# Fitting a nanobody to the helices and strand of CFE53_06690

The site on UPF0254 protein CFE53_06690 poses a mixed chemical problem. Helices stand beside a β-strand, and lysines and arginines lie among aromatic and aliphatic side chains. A binder must cover the nonpolar patches while leaving each charge a partner or access to water.

Target sequence: MLSVATAECFTHGKIGVILHKMAMGHEDVKRCPYYSIFNNNIYVIASMFLPQKDVIECILDIKLPPPDYKYRYAKVYNEKNDLKVAYLIAKGLKDKLGCNIAIGTTAGVGRGGICILTDSRRYLFTTDVYGNVLTGENLVERSKDGLYKTLNKLAEILSNEYGIRA

Starting nanobody (VHH): QVQLQESGGGLVQAGGSLRLSCAVSGSVSSILDTGWYRQAPGKQREFVASITSDGYARYRDSVKGRFTISRDNAKNTVYLQMNSLKPEDTAVYYCNADDLVPGRGSEIELYWGQGTQVTVSS

All structures here are computer models, and every binding outcome is predicted from them rather than measured. Residues are numbered sequentially along each chain, without an antibody numbering scheme. Each candidate is made from the baseline, the best design so far, and compared with it. Substitutions always refer to the binder.

## The helical face and the CDR3 loop

In CDR2, R58 rests against target I62 and forms a salt bridge with target D95. In CDR3, S106 pairs its backbone with target L124. Would R58F+S106Y bind better or worse than the starting design?

Prediction: far worse. The model finds no reliable placement for this candidate. Phenylalanine cannot form the salt bridge and tyrosine may crowd the backbone pairing, so either could be responsible.

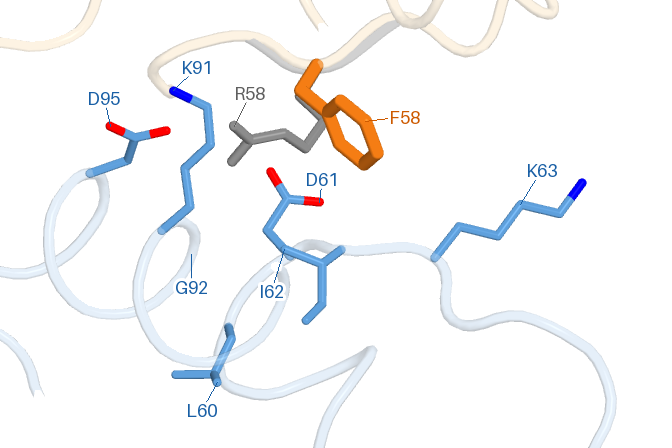
R58F, overlaid on the earlier pose near target I62 and D95, with the old side chain gray, the new one orange and target residues blue. In every panel, a dashed line is a polar contact in that particular model; the text counts only contacts that most of the models share.

CDR3's P102 touches target K80, while I108 makes a backbone hydrogen bond with target R122. Is binding stronger or weaker with P102F+I108V?

Prediction: stronger, and this becomes the baseline. F102 lies against target K84, Y87 and L124, and V108 keeps the backbone bond while adding contact with R122. The ring plausibly covers nonpolar surface between helix and strand, though this pair cannot separate the contributions.

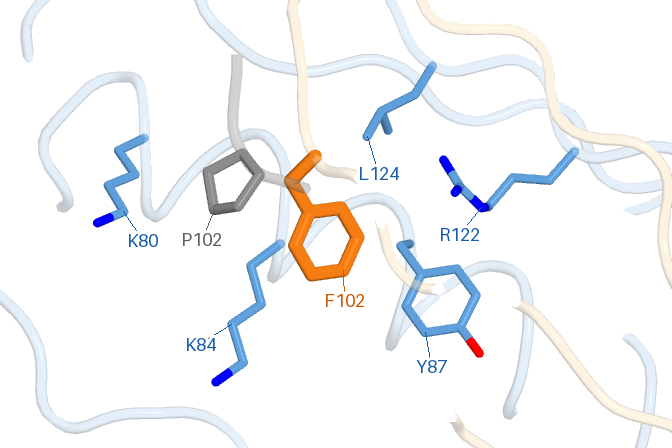
P102F with target K80, K84, Y87, R122 and L124.

L100, also in CDR3, now leans on target Y87. Does L100K disrupt association?

Prediction: no, association is promoted, and K100 joins the baseline. The lysine has no lasting target contact, but binder L32 and D98 engage Y87, and F102 reaches R122. The benefit may be indirect, with neighbors settling once the leucine is gone.

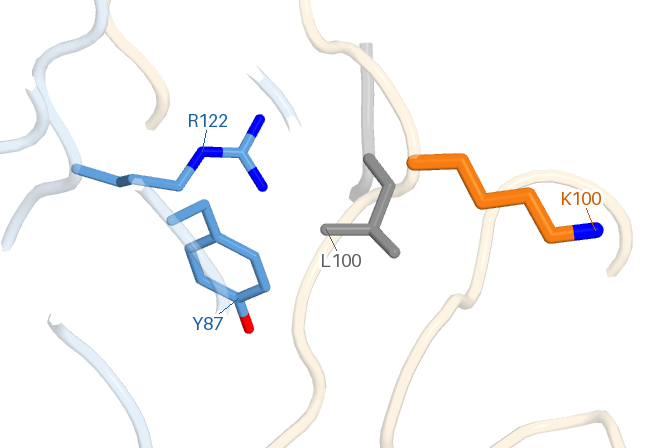
L100K with target Y87 and R122.

## The strand and the helix beside it

Late in CDR3, E107 contacts target Y123. L110 nestles against target L117, S120 and R121, and bonds to the S120 backbone. What happens to binding with E107Y+L110E?

Prediction: it decreases sharply, with no dependable pose. Glutamate may be costly in leucine's snug position, and tyrosine removes an acid near basic target residues. Neither change is tested alone.

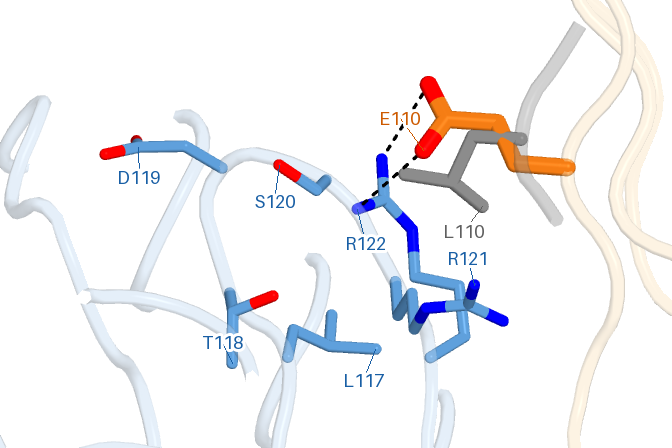
L110E with target L117, S120 and R121.

V108 meets target R122 through both backbone pairing and packing, while its neighbor E109 only grazes target S120 and R121. Would V108W+E109D bind better or worse than the baseline?

Prediction: worse. W108 keeps valine's contacts and D109 gains a salt bridge to R121, so the contacts do not explain the decline. An added salt bridge does not guarantee a better design.

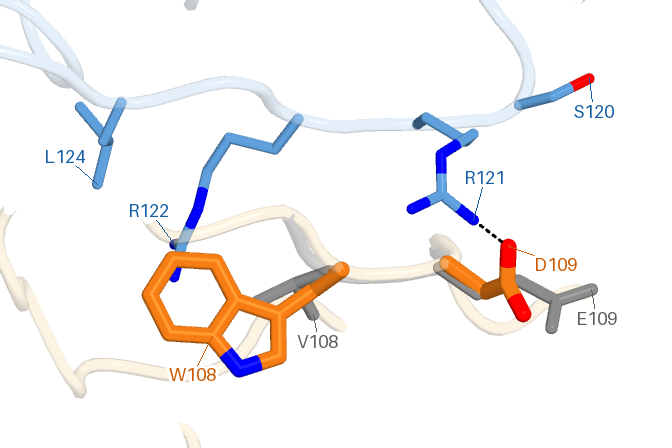
V108W and E109D with target S120, R121 and R122.

R58 lies against target D61 and I62 and still pairs with D95. N96, at the base of CDR3, brushes target K91. Is R58Y+N96Y stronger or weaker?

Prediction: much weaker, and the model cannot place the binder confidently. Losing the R58 charge is again a suspect, although a bulky ring at 96 could also be at fault.

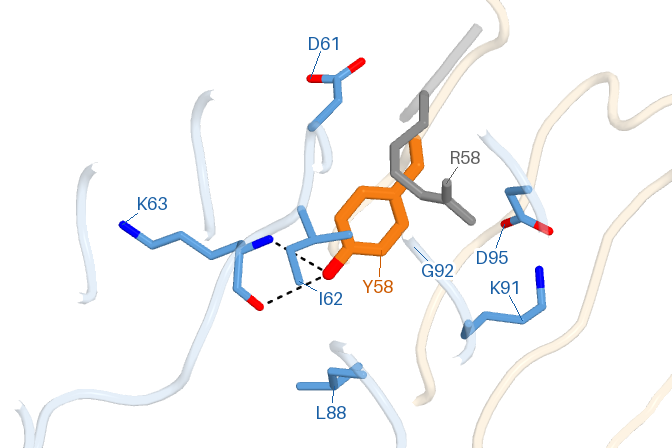
R58Y with target D61, I62, K91 and D95.

D99 in CDR3 has a hydrogen bond to target R122 that involves the backbone. Does D99L disrupt association?

Prediction: yes, severely, leaving no trustworthy pose. This single substitution shows that the position matters. Aspartate may hold the loop in shape or complement the basic surface, and leucine would serve neither role well.

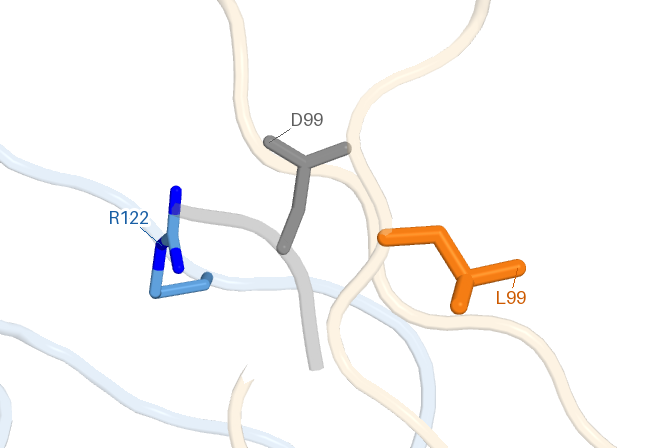
D99L, overlaid on the earlier pose beside target R122.

## The loops around target Y87 and R122

L32 in CDR1 sits against target Y87, and Y59 in CDR2 skims target D61. What does L32P+Y59M do to binding?

Prediction: binding decreases. P32 has no consistent contact and M59 remains peripheral, though binder S106 gains a hydrogen bond to R122. The lost packing may matter, or proline may distort CDR1, and M59 cannot be excluded.

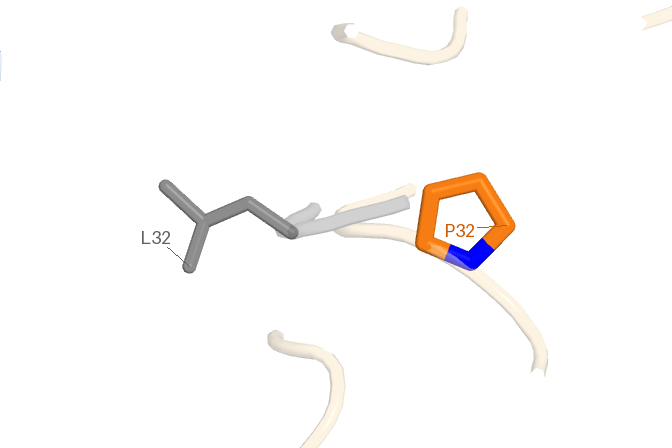
L32P, with the old binder overlaid on the new pose and no target residue near enough to draw.

In CDR3, V101 has a backbone hydrogen bond to target R122, and G103 is just within reach of target L83 and L124. Would V101D+G103E bind better or worse?

Prediction: better, and both substitutions enter the baseline. The contacts are essentially unchanged. One possible reason is that extra negative charge suits a region lined by target K80, K84 and R122, even without a new salt bridge.

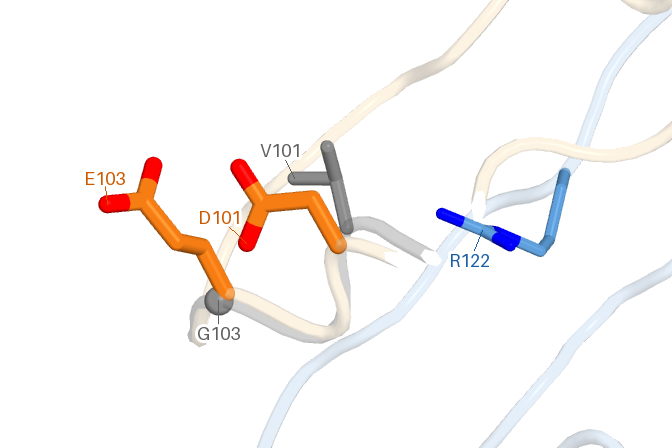
V101D and G103E with target R122.

CDR3's G105 and V108 pair their backbones with target L124 and R122, respectively. Does G105M+V108W give stronger or weaker binding?

Prediction: much weaker. M105 touches target F125 but loses the L124 bond, while W108 stays paired with R122. Binder D101 loses its R122 bond, although E103 gains a salt bridge to K80. Glycine may permit a backbone shape that methionine resists, but W108 has now appeared in two losing candidates.

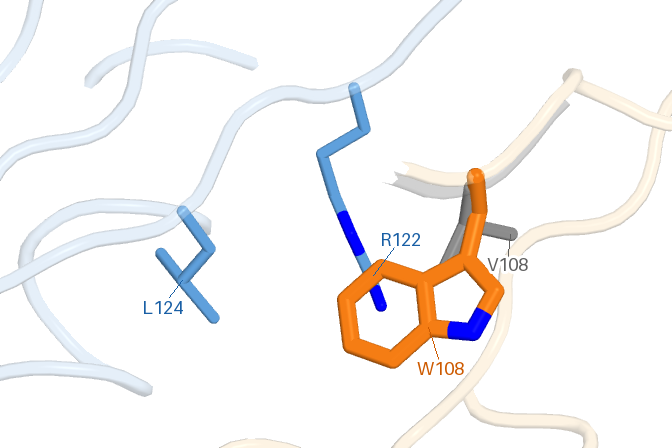
V108W with target R122 and L124.

D33 in CDR1 only fringes target Y87 and K91. D98 in CDR3 contacts and hydrogen-bonds to Y87 and forms a salt bridge with K91. Does D33L+D98E disrupt association?

Prediction: no, it is about unaffected, and the baseline stays. L33 makes no regular contact, and E98 keeps the Y87 interactions without the salt bridge. That bridge may be dispensable, or offset by gains such as an R58 hydrogen bond to the target D61 backbone.

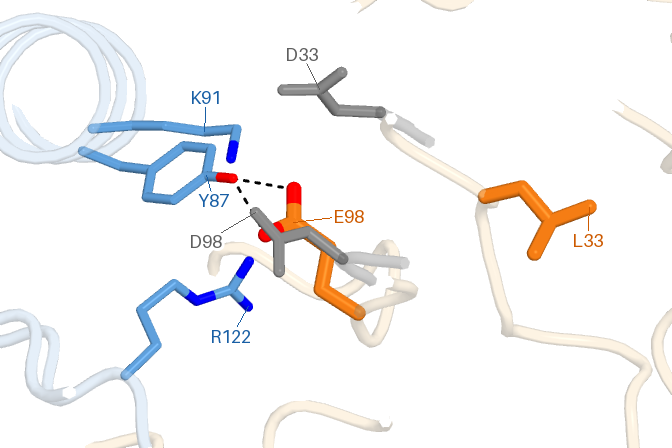
D33L and D98E with target Y87, K91 and R122.

Y56 in CDR2 lies across target I62 and K63. What happens to binding when Y56F removes its hydroxyl?

Prediction: binding stays put, so the baseline keeps tyrosine. F56 covers the same residues, suggesting that the ring does most of the work.

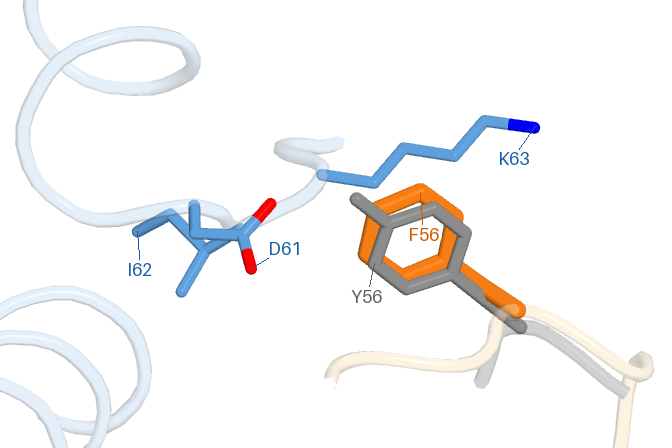
Y56F with target D61, I62 and K63.

CDR3's F102 spans target K84, Y87, R122 and L124. Would F102E bind better or worse?

Prediction: worse. E102 retains only the K84 contact. Despite the positive charges nearby, this spot appears to prefer a broad nonpolar side chain, which supports a role for the ring in the earlier gain.

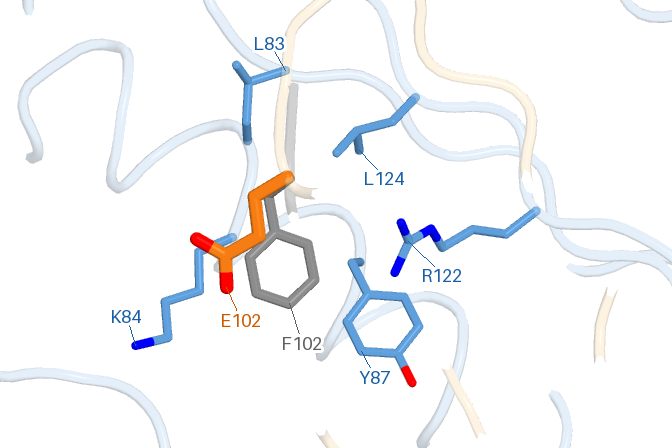
F102E with target K84, Y87, R122 and L124.

CDR1's L32 rests on target Y87, whereas T52 in CDR2 has no persistent contact. Is L32E+T52F stronger or weaker?

Prediction: stronger, making it the new baseline. F52 reaches target L88, while E32 only brushes K84 and Y87. New hydrophobic packing is a plausible cause, and glutamate may suit the nearby lysine. Contact between position 32 and Y87 evidently can be reduced, so its loss alone may not explain the proline candidate.

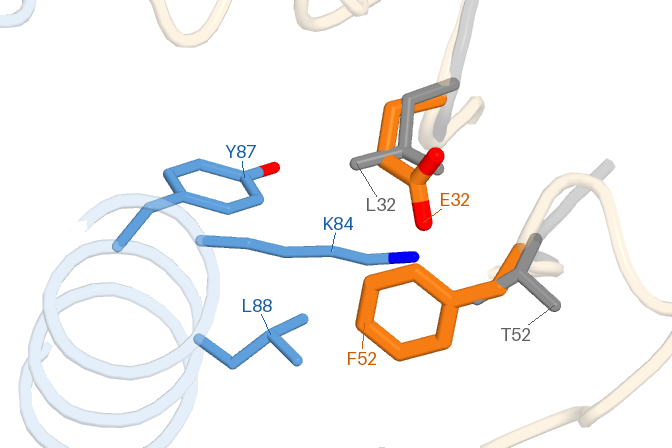
L32E and T52F with target K84, Y87 and L88.

## Charged side chains at the rim

R58 contacts target D61 and bridges to D95, though it is also close to the like-charged K91. CDR3's R104 touches target T126 and sits near another positive charge, target R111. Does R58G+R104L disrupt association?

Prediction: yes, greatly. L104 keeps the T126 contact, but G58 scarcely reaches D61 and cannot pair with D95. Binder D98 also trades K91 for R122 as its salt-bridge partner. Any relief from repulsion seems to be outweighed by what is lost.

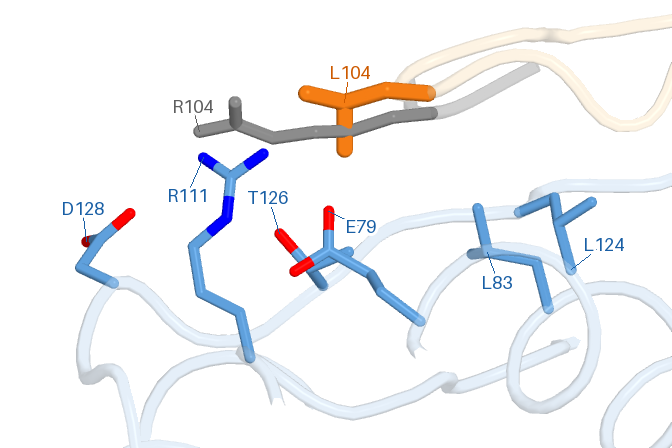
R104L with target R111, L124 and T126.

In the baseline, R104 remains beside target T126 and R111, and E109 grazes target S120 and R121. What happens with R104L+E109D?

Prediction: binding decreases. L104 contacts target F125 and T126, and D109 bridges to R121, so the contacts offer no clear explanation. The drop is smaller than with R58G+R104L, which is consistent with a substantial cost for removing R58.

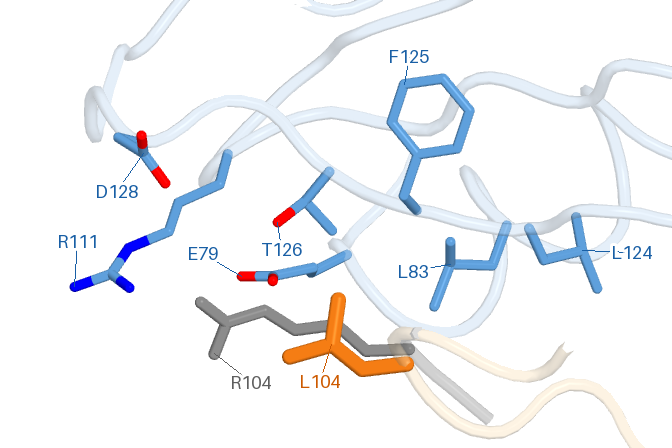
R104L with target R111, F125 and T126.

E32 lightly touches target K84 and Y87. E107 has a backbone hydrogen bond to target R121, lies against Y123 and forms a salt bridge with K153. Would E32Q+E107W bind better or worse?

Prediction: far worse. Q32 stays marginal, and W107 rests on R121 and Y123 without the hydrogen bond or salt bridge. Those losses are a likely cause, echoing the candidate with E107Y, though removing the charge at 32 may contribute.

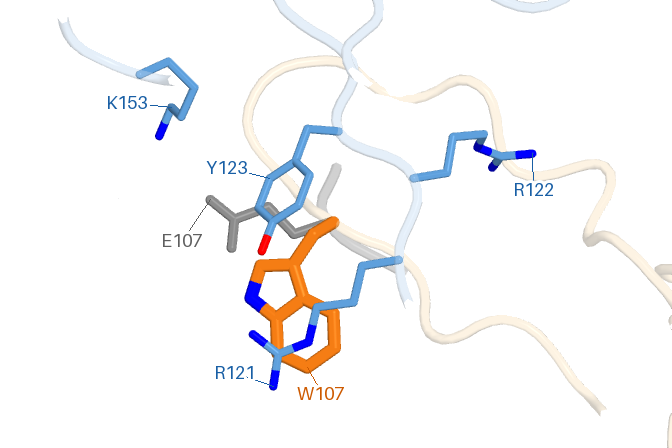
E107W with target R121, Y123 and K153.

## What the target asks of a binder

The best design carries L32E+T52F+L100K+V101D+P102F+G103E+I108V. It is predicted to bind far better than the start, with a confidently modeled interface.

Final sequence: QVQLQESGGGLVQAGGSLRLSCAVSGSVSSIEDTGWYRQAPGKQREFVASIFSDGYARYRDSVKGRFTISRDNAKNTVYLQMNSLKPEDTAVYYCNADDKDFERGSEVELYWGQGTQVTVSS

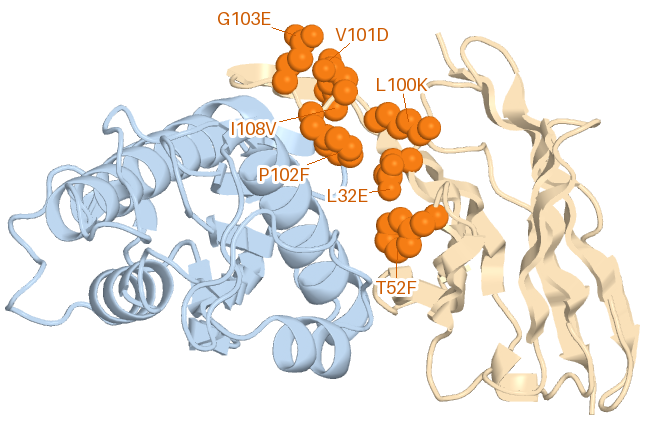
The final complex, with the target pale blue, the binder pale orange and side chains that differ from the start shown as orange spheres.

The predictions favor a CDR3 that pairs its backbone with target S120, R122 and L124, using small residues at binder 105 and 106, valine at 108 and leucine at 110. They favor rings where nonpolar surface is available: binder F102 between target Y87 and L124, F52 on L88, and tyrosine or phenylalanine at 56 over I62 and K63. Throughout the improvements, framework Y37 and F47 are retained, and both meet target D95 in the final model.

The preferred charges depend on position: binder R58 opposite target D95, E107 near K153, D99 beside R122, and an acid at 98 against Y87. Lysine is favored over leucine at 100, and the acids at 101 and 103 help as a pair.

The clearest changes to avoid are D99L and F102E, each tested alone. Candidates that replace R58, R104 or E107, or introduce W108 or D109, also fare worse in the predictions, although that evidence comes only from paired substitutions.